# Mutating an antibody Fv against a bacterial toxin

The target was a bacterial toxin, or possibly one domain of it. Its binding site spanned helices, strands and loops, and mixed charged side chains with hydrophobic ones.

Target sequence: MKNFEWNEEKNKWLRERRDISFEEIAFYIENGGLLDTYKHPNQDRYHRQSIFVVRTDSYMYIVPYLEEESYYFLKTIIPHSRAKKRYSEGGK

Starting antibody Fv: VH: QVQLQESGPGLVKPSETLSLTCAVSGYSSSFPYYLGWIRQPPGKGLEWIGSILLFEYTSYNPSLKSRVTISVDTSKNQFSLKLSSVTAADTAVYYCAGGEGYDLTFDNWGQGTLVTVSS VL: QSVLTQPPSVSAAPGQKVTISCSGSSSSTARLDISWYQQLPGTAPKLLIYDNSYRESGIPDRFSGSKSGTSATLGITGLQTGDEADYYCGTEDGSELLVFGGGTKLEIK

Here is the predicted structure of the unmutated complex.
């Protein structure tokens, strides 16, 4: 697993507004919380954008990221009820 | 292909509520995307009003947030802007826009609609 | 919050090249991705450049973007009269707050 990097101002905003941090996401990714990864469906425009689907103790998150040569750059953390429903019900 | 089209009254009286709707098609529902409102007073620059992510998470320009509501009707593929207590300073071309990326980069824009605030 | 500063105008002759700067107000801008929009007279903005340097589909390669630290640059070579427009840089500052630069009017003389 490549190292994780992020914008720290965004991380502070996430802690304050969404009660979740990139450090927590990285921990769960490395400790059995990574449920899925997938690329952006629009590969002509967004070929560098991908998503981690992450389960934590409290919720499920979509985590957009860019893959760089030596690290993953995490863009944001989105609590997502549709992702939780999909993985709780067998991916409907 | 993505299409966005603004609709609503072109004339609004001072102190009333400006209300616009944007019809949206062509974005995938299986991936996060932003929908937003941007305005441009005549002869001036672009001003972001606000955006909604995944039909759920709104963000508003702090200078406007006390007067702005963005809402979504997913059954009609529409999202709306309400701007309350308008003055002449709110006269502008109003654009709706959308972006499929994870930052506020708008890859498609409506044609824009002029809203004039006048008695 | 970040402020994006652009020159109010630039001018050049047809066939020449021009650069348009976009300078961020804080050191955190160094990690923000910059987009560029073209607004032809009387039309809606159109995305030119995303993620600092990637051209949108259908944009000719004489448009280019680059970023160094807190400063971004839009480059236009082989200038044509149809390039006369207003150009805006934009970025998401912090989280989900969009900031546009003030815009740069390109005049072709």
């Amino acid at each position: 697993m490549k190292n994780f990097e992020w914008n720290e101002e965004k991380n502070k905003w996430l802690r304050e507004r969404r009660d979740i941090s990139f450090e927590e996401i990285a921990f769960y990714i490395e400790n059995g919380g990574l449920l899925d990864t997938y690329k952006h469906p629009n590969q002509d425009r967004y070929h560098r954008q991908s998503i981690f689907v992450v389960r934590t103790d409290s919720y499920m998150y979509i985590v957009p990221y860019l893959e760089e040569e030596s690290y993953y750059f995490l863009k944001t953390i989105i609590p997502h009820s549709r992702a939780k429903k999909r993985y709780s019900e067998g991916g409907k | 292909q993505v299409q966005l089209q603004e609709s609503g009254p072109g004339l609004v009286k001072p102190s009333e509520t400006l209300s616009l709707t944007c019809a949206v098609s062509g974005y995938s529902s299986s991936f996060p995307y932003y929908l937003g409102w941007i305005r441009q007073p005549p002869g001036k620059g672009l001003e972001w009003i606000g955006s909604i992510l995944l039909f759920e998470y709104t963000s508003y320009n702090p200078s406007l947030k006390s007067r702005v509501t963005i809402s979504v009707d997913t059954s009609k593929n529409q999202f709306s802007l309400k701007l309350s207590s308008v003055t002449a300073a709110d006269t502008a071309v109003y654009y709706c826009a959308g972006g499929e990326g994870y930052d506020l980069t708008f890859d498609n824009w409506g044609q824009g609609t002029l809203v004039t605030v006048s008695s | 919050q970040s402020v994006l500063t652009q020159p109010p105008s630039v001018s050049a002759a047809p066939g020449q090249k021009v650069t348009i700067s976009c300078s961020g107000s804080s050191s955190s801008t160094a990690r923000l991705d910059i987009s560029w929009y073209q607004q032809l007279p009387g039309t809606a903005p159109k995305l030119l450049i995303y993620d600092n340097s990637y051209r949108e589909s259908g944009i000719p390669d004489r448009f280019s973007g680059s970023k160094s630290g807190t400063s971004a640059t839009l480059g236009i070579t082989g200038l044509q009269t149809g390039d006369e427009a207003d150009y805006y840089c934009g970025t998401e500052d912090g989280s989900e707050l969009l900031v546009f630069g003030g815009g740069t009017k390109l005049e072709i003389k």

Residues are numbered sequentially along each chain, rather than by an antibody convention. Each trial mutated the incumbent, the best design up to that point. All structures and outcomes were computed from models of the binding interface, and none was measured.

## Trial 1: heavy-chain serine 29 to alanine, phenylalanine 31 to valine and tyrosine 102 to leucine; light-chain tyrosine 54 to valine

These mutations were predicted to destabilize the complex, and the variant could not be placed reliably. Heavy-chain Ser29 had made no lasting contact, but heavy-chain Phe31 had covered target His40, Pro41 and Ile51, and Tyr102 had met target Gln49, Ile51 and Pro64. Light-chain Tyr54 had engaged target His47 and Arg48. Removing three aromatic rings at once probably cost too much contact surface. The starting design stayed.

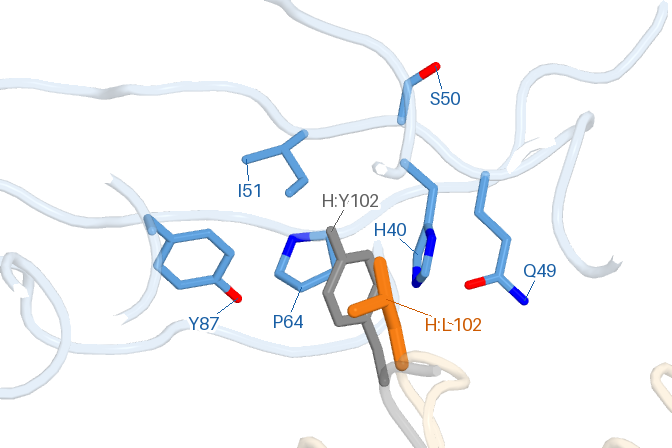
Heavy-chain tyrosine 102 to leucine near target Gln49, Ile51 and Pro64, with the old side chain gray, the new one orange and target residues blue. These views use one predicted model apiece and draw its polar contacts as dashes; a bond that most other predictions lack is treated as absent in the text.

## Trial 2: heavy-chain tyrosine 57 to isoleucine and glycine 101 to isoleucine

The variant was expected to be a weaker binder, with an uncertain binding orientation, and was dropped. In CDR-H2, Tyr57 had rested on target Pro79; in CDR-H3, Gly101 had grazed target His40, Tyr46 and Gln49. A branched side chain replacing glycine might have crowded that loop, but the two effects could not be separated.

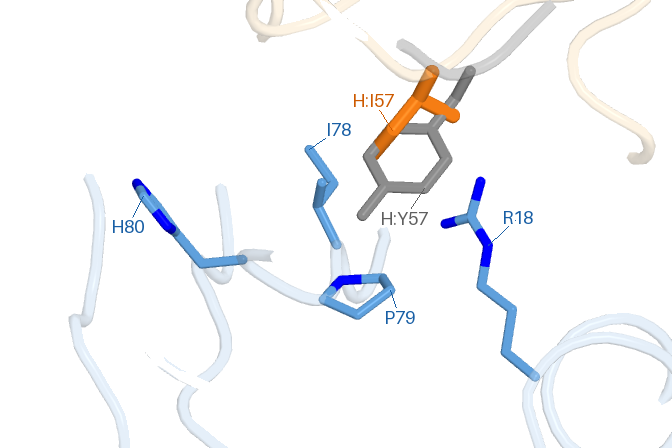
Heavy-chain tyrosine 57 to isoleucine near target Ile78, Pro79 and His80.

## Trial 3: light-chain arginine 31 to lysine

Predicted stability was essentially unchanged, so the incumbent stood. Lysine at this CDR-L1 position preserved the salt bridge to target Glu5 and the contact with Phe73, and also reached Asn7. Either positive side chain appeared to serve.

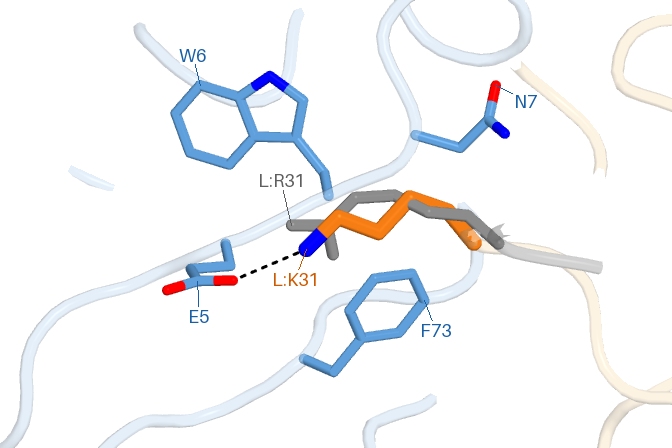
Light-chain arginine 31 to lysine beside target Glu5, Asn7 and Phe73.

## Trial 4: light-chain glycine 94 to phenylalanine

This mutation was predicted to stabilize the complex and was carried forward. The CDR-L3 glycine had only brushed target Lys10, whereas phenylalanine lay against Asn7, Glu9 and Lys10 and added a backbone hydrogen bond with Lys10. Even charged residues offer nonpolar stretches of side chain, which the ring probably covered. Heavy-chain Tyr102 also gained contact with target Leu66.

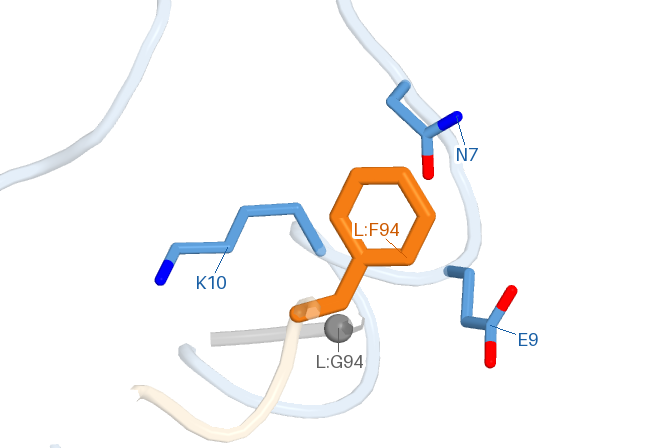
Light-chain glycine 94 to phenylalanine with target Asn7, Glu9 and Lys10.

## Trial 5: heavy-chain tyrosine 57 to arginine; light-chain serine 28 to arginine

A weaker binder was expected from this pair, and neither mutation was kept. Light-chain Arg28 turned a marginal CDR-L1 contact with target Glu9 into a salt bridge. However, heavy-chain Arg57 lost the tyrosine's contact with target Pro79, and heavy-chain Tyr102 left target Leu66. The new charge pair apparently did not repay the lost nonpolar contact.

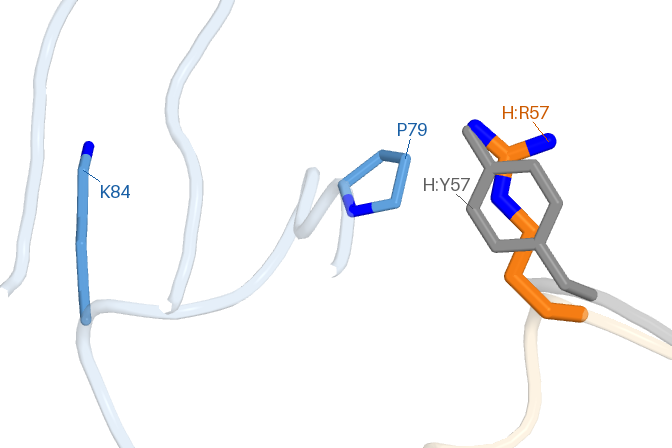
Heavy-chain tyrosine 57 to arginine near target Pro79 and Lys84.

## Trial 6: heavy-chain tyrosine 33 to asparagine and tyrosine 57 to isoleucine

Together these were predicted to stabilize the complex greatly, and the variant became the incumbent. Ile57 kept the contact with target Pro79, while position 33 in CDR-H1 made no lasting contact before or after. The Fv repositioned: heavy-chain Tyr102 gained target Ile51, Ile62 and Ile78, as heavy-chain Phe31 left target His40, Pro41 and Ile51.

The smaller side chains may have let CDR-H3 settle onto this hydrophobic patch, though neither could be credited alone. Tolerance of Ile57 here also cast suspicion on heavy-chain Ile101 in trial 2.

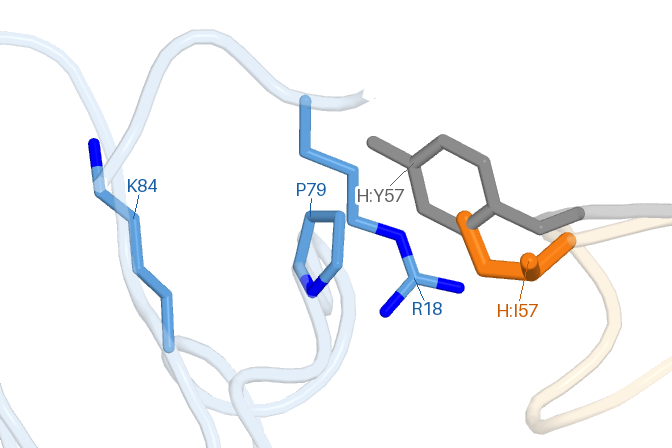
Heavy-chain tyrosine 57 to isoleucine near target Arg18, Pro79 and Lys84.

## Trial 7: heavy-chain leucine 54 to asparagine

The variant was expected to bind about as well as the incumbent and was not adopted. The CDR-H2 leucine had leaned on target Ile78 and His80; asparagine merely skimmed Ile62. Heavy-chain Phe31 picked up target His40, Pro41 and Gln49, while heavy-chain Tyr102 lost target Ile51 and Ile62. These changes seemed to cancel out.

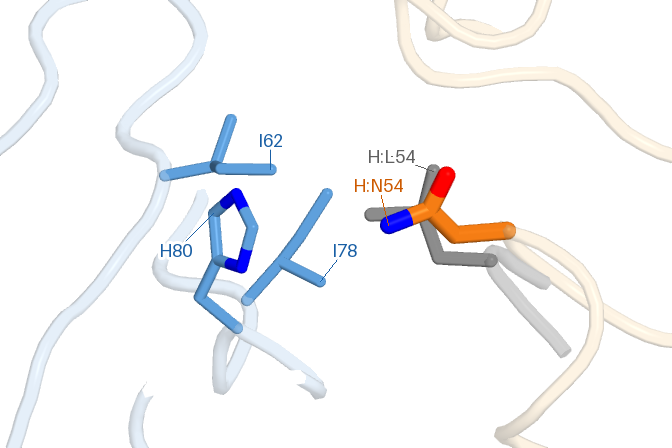
Heavy-chain leucine 54 to asparagine among target Ile62, Ile78 and His80.

## Trial 8: light-chain arginine 31 to leucine and phenylalanine 94 to glutamate

The pair was predicted to destabilize the complex and was discarded. Arg31 by then only grazed target Asn7, and leucine made no persistent contact. Glu94 kept contact with target Glu9 and Lys10, including the backbone hydrogen bond, but lost Asn7. Adding a negative charge and removing a positive one near target Glu9 may have been unfavorable, as may losing the ring.

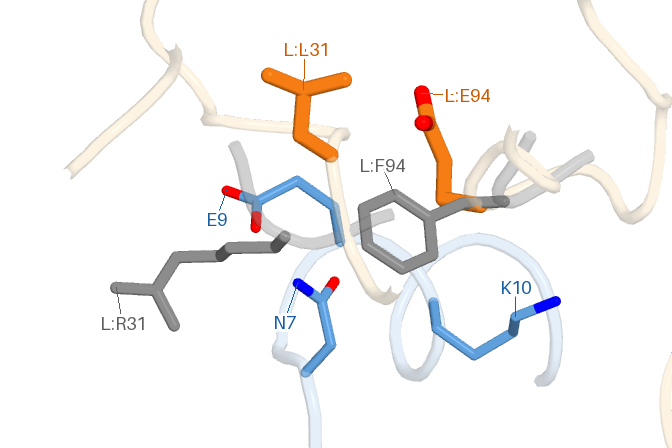
Light-chain phenylalanine 94 to glutamate and arginine 31 to leucine near target Asn7, Glu9 and Lys10.

## Trial 9: heavy-chain leucine 54 to aspartate

Aspartate was expected to give a weaker binder, so leucine remained. Contacts with target Ile78 and His80 gave way to a faint one with Arg82, and the Fv moved, pulling heavy-chain Tyr102 off target Ile51 and Ile62. Since the similarly sized asparagine had been tolerated, the likely liability was a charge beside a hydrophobic patch.

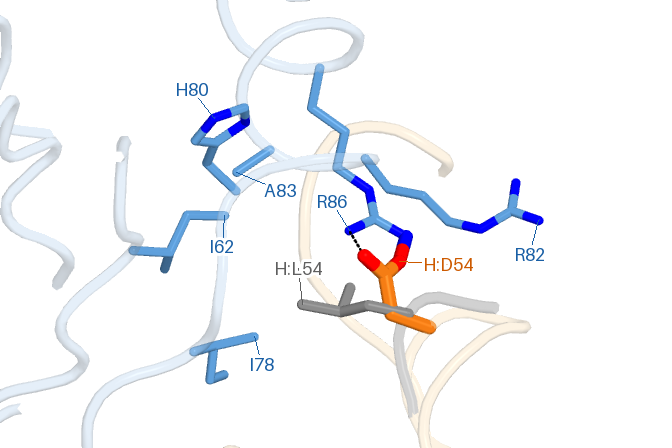
Heavy-chain leucine 54 to aspartate near target Ile78, His80 and Arg82.

## Trial 10: heavy-chain leucine 54 to asparagine, tyrosine 102 to tryptophan and aspartate 107 to tyrosine; light-chain serine 28 to threonine

This combination was predicted to stabilize the complex, and all four mutations entered the incumbent. In CDR-H3, Trp102 kept the backbone hydrogen bond with target Gln49 and the Pro64 contact, leaving the isoleucine patch for Tyr65, Leu66 and Lys75. In the same loop, Asp107 had formed a salt bridge with target Arg45 and a hydrogen bond with Tyr46; Tyr107 lay against both and made a backbone hydrogen bond with Arg45.

As the Fv resettled, heavy-chain Phe31 gained target His40, Gln49 and Ser50. Heavy-chain Asn54 and light-chain Thr28 made only marginal contacts, so the larger aromatics were plausible contributors, although this trial isolated neither.

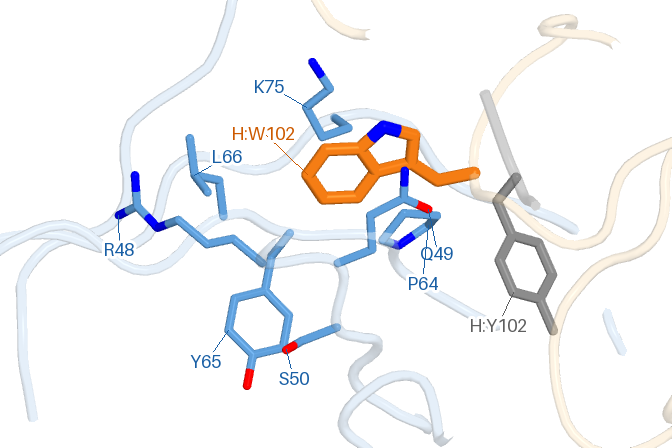
Heavy-chain tyrosine 102 to tryptophan with target Gln49, Pro64, Tyr65, Leu66 and Lys75.

## Trial 11: heavy-chain serine 59 to asparagine; light-chain arginine 31 to lysine

No appreciable change in stability was predicted, and the incumbent was retained. Heavy-chain position 59, in CDR-H2, made no lasting contact with either side chain. Light-chain Arg31 had been paired with target Glu9, whereas lysine only brushed Asn7, suggesting that this salt bridge contributed little.

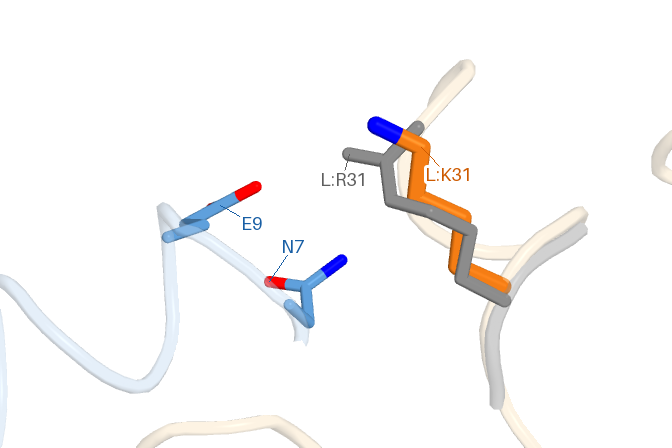
Light-chain arginine 31 to lysine near target Asn7 and Glu9.

## Trial 12: heavy-chain glutamate 100 to methionine; light-chain threonine 28 to isoleucine, tyrosine 54 to aspartate and serine 95 to histidine

This variant was expected to be a much weaker binder and was set aside. In CDR-H3, Met100 kept the backbone hydrogen bond with target His40 but lost glutamate's hold on Tyr46. In CDR-L2, Asp54 lost target His47, and heavy-chain Tyr107 also lost its packing against target Arg45. Light-chain Ile28 drifted from target Glu9, while His95 still met target Trp13. The combined loosening around the target's Arg45–His47 loop was the likeliest cause.

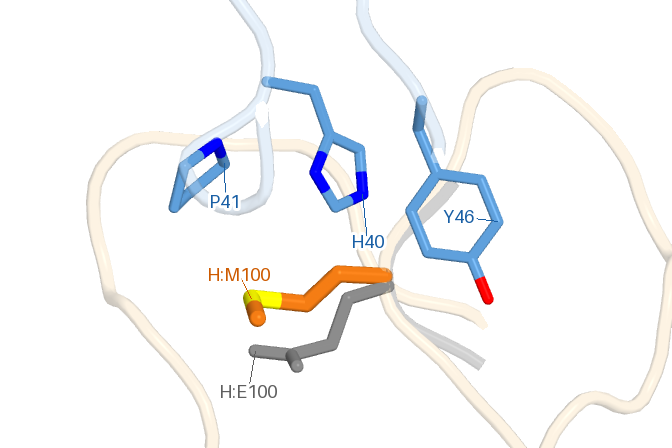
Heavy-chain glutamate 100 to methionine near target His40, Pro41 and Tyr46.

## Trial 13: light-chain phenylalanine 94 to leucine and serine 95 to threonine

These CDR-L3 mutations were predicted to destabilize the complex and were not kept. Leu94 met target Asn7, Glu9 and Lys10 as phenylalanine had, and Thr95 still touched target Trp13. The unchanged contacts did not explain the result.

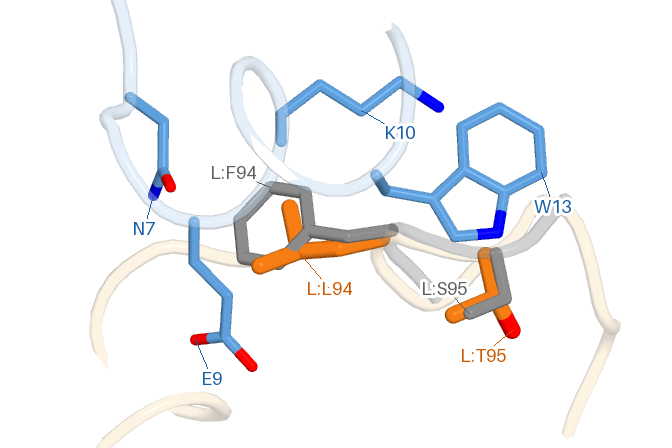
Light-chain phenylalanine 94 to leucine and serine 95 to threonine with target Asn7, Glu9, Lys10 and Trp13.

## Trial 14: heavy-chain glycine 99 to threonine and tyrosine 107 to aspartate

Binding was expected to stay about the same, leaving the incumbent in place. CDR-H3 position 99 only grazed target Tyr46 either way. Asp107 restored the salt bridge to target Arg45 and the hydrogen bond to Tyr46, perhaps offsetting the lost ring. Meanwhile, light-chain Tyr50 lost a hydrogen bond to target Arg45, and heavy-chain Phe31 gained target Pro41.

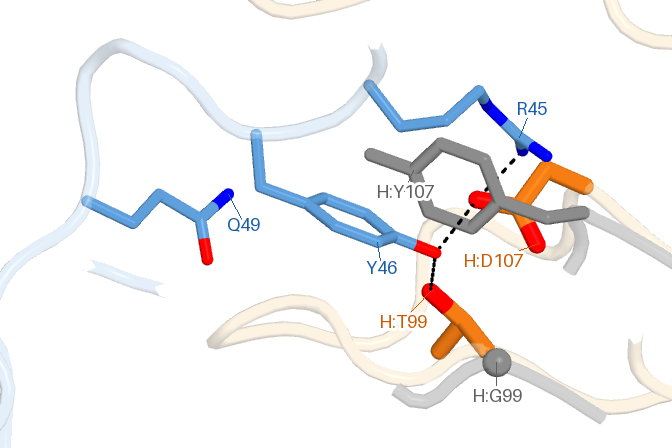
Heavy-chain tyrosine 107 to aspartate and glycine 99 to threonine near target Arg45, Tyr46 and Gln49.

## Trial 15: heavy-chain glutamate 100 to phenylalanine; light-chain serine 95 to valine

The prediction was a less stable complex, so both mutations were dropped. Heavy-chain Phe100 lay against target His40 and Tyr46 but lacked the backbone hydrogen bonds to them, and heavy-chain Trp102 lost its bond with target Gln49. Light-chain Val95 kept target Trp13. The bulky ring may have disturbed the CDR-H3 backbone, though the valine could also have mattered.

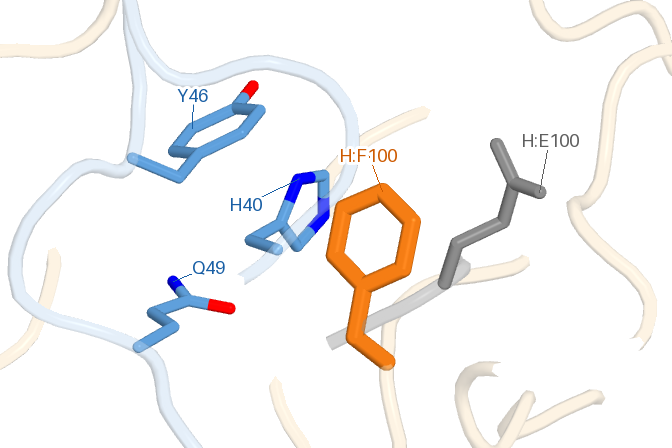
Heavy-chain glutamate 100 to phenylalanine near target His40, Tyr46 and Gln49.

## Trial 16: heavy-chain tyrosine 107 to aspartate

Alone, this reversion was expected to make a weaker binder, and tyrosine stayed. Aspartate again paired with target Arg45 and hydrogen-bonded to Tyr46, but heavy-chain Glu100 lost its contacts with target Tyr46. The ring therefore seemed to support this loop better than the charge did. Heavy-chain Thr99 may have compensated in trial 14, although its own contacts did not show how.

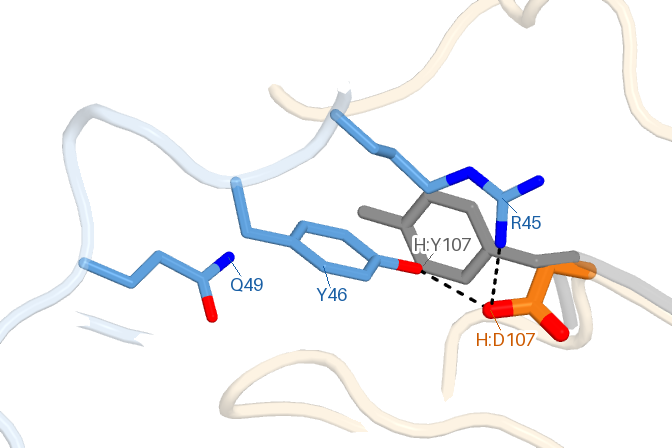
Heavy-chain tyrosine 107 to aspartate beside target Arg45, Tyr46 and Gln49.

## Trial 17: heavy-chain phenylalanine 55 to valine, isoleucine 57 to valine and tyrosine 107 to glutamate; light-chain tyrosine 54 to leucine

These mutations were predicted to destabilize the complex severely and were discarded. Heavy-chain position 55 in CDR-H2 still made no lasting contact, Val57 retained target Pro79, and Glu107 formed a salt bridge with target Arg45. Light-chain Leu54 lost target His47, and the Fv reoriented, taking heavy-chain Phe31 off target His40, Gln49 and Ser50. Losing both tyrosines along one target loop may have loosened the fit.

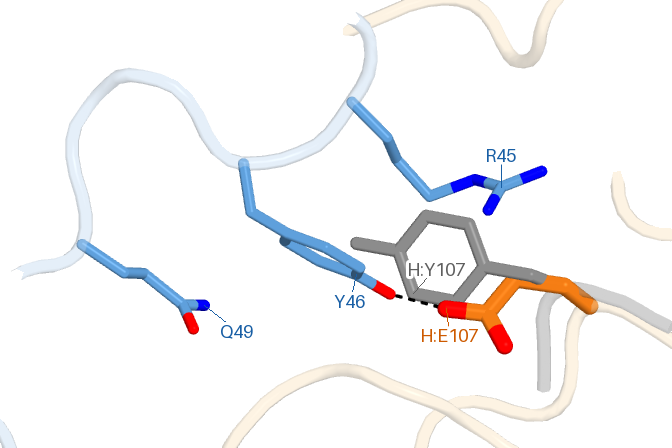
Heavy-chain tyrosine 107 to glutamate beside target Arg45, Tyr46 and Gln49.

## Trial 18: heavy-chain phenylalanine 31 to tyrosine and tryptophan 102 to glutamine

A much weaker binder was expected, and the incumbent remained. In CDR-H1, Tyr31 kept target His40 and Ile51 but exchanged Gln49 and Ser50 for Pro41. Gln102 still touched target Gln49 and Pro64, yet lost the backbone hydrogen bond along with Tyr65, Leu66 and Lys75. The small polar side chain probably could not cover that surface, though the added hydroxyl at position 31 might have shared the blame.

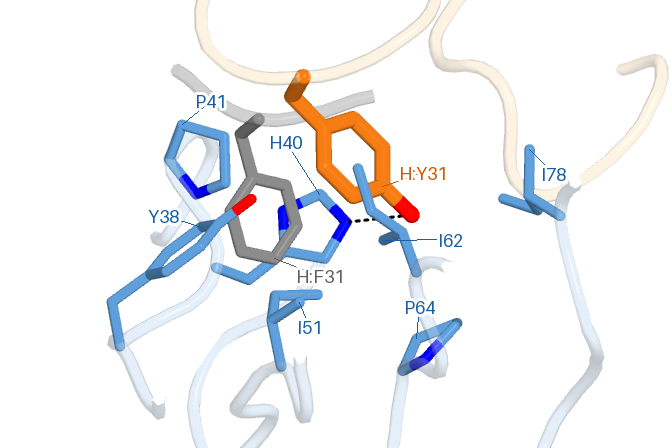
Heavy-chain phenylalanine 31 to tyrosine near target His40, Pro41 and Ile51.

## The final design and the target's preferences

The best design came from trial 10. It had a confidently modelled interface and was expected to be a much stronger binder than the starting Fv. It carried heavy-chain Asn33, Asn54, Ile57, Trp102 and Tyr107, plus light-chain Thr28 and Phe94.

Final sequence: VH: QVQLQESGPGLVKPSETLSLTCAVSGYSSSFPNYLGWIRQPPGKGLEWIGSILNFEITSYNPSLKSRVTISVDTSKNQFSLKLSSVTAADTAVYYCAGGEGWDLTFYNWGQGTLVTVSS VL: QSVLTQPPSVSAAPGQKVTISCSGSSSTTARLDISWYQQLPGTAPKLLIYDNSYRESGIPDRFSGSKSGTSATLGITGLQTGDEADYYCGTEDFSELLVFGGGTKLEIK

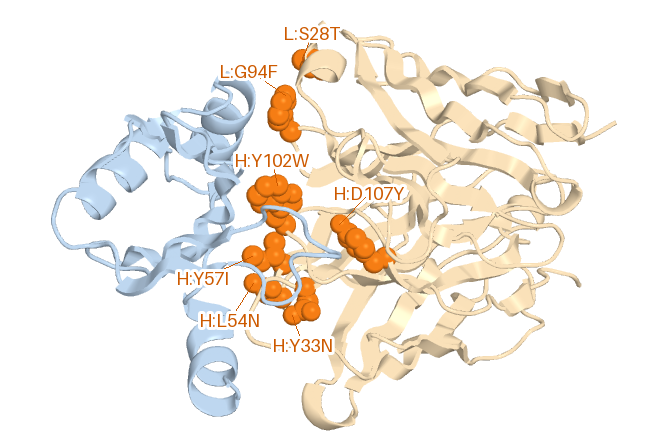
The final complex, with the target pale blue, the binder pale orange and side chains differing from the start as orange spheres.

The predictions favored aromatic side chains across the site: heavy-chain Trp102 over target Pro64 to Leu66, heavy-chain Phe31 at target His40 and Ile51, heavy-chain Tyr107 and light-chain Tyr54 along target Arg45 to His47, and light-chain Phe94 against target Asn7, Glu9 and Lys10. Only Tyr107 and Phe94 were supported by single mutations.

The favored design also placed nonpolar heavy-chain Ile57 on target Pro79 and kept heavy-chain Glu100, Gly101 and light-chain Ser95, with Glu100 making backbone hydrogen bonds to target His40 and Tyr46. Acidic light-chain Asp33, Glu56 and Glu96 paired with target Lys75, Arg45 and Lys10/Arg18 respectively, though they were never varied.

The predictions weighed against aspartate at heavy-chain position 54, against combinations that put bulky nonpolar residues at heavy-chain positions 100 or 101, and generally against trading an aromatic contact for a salt bridge.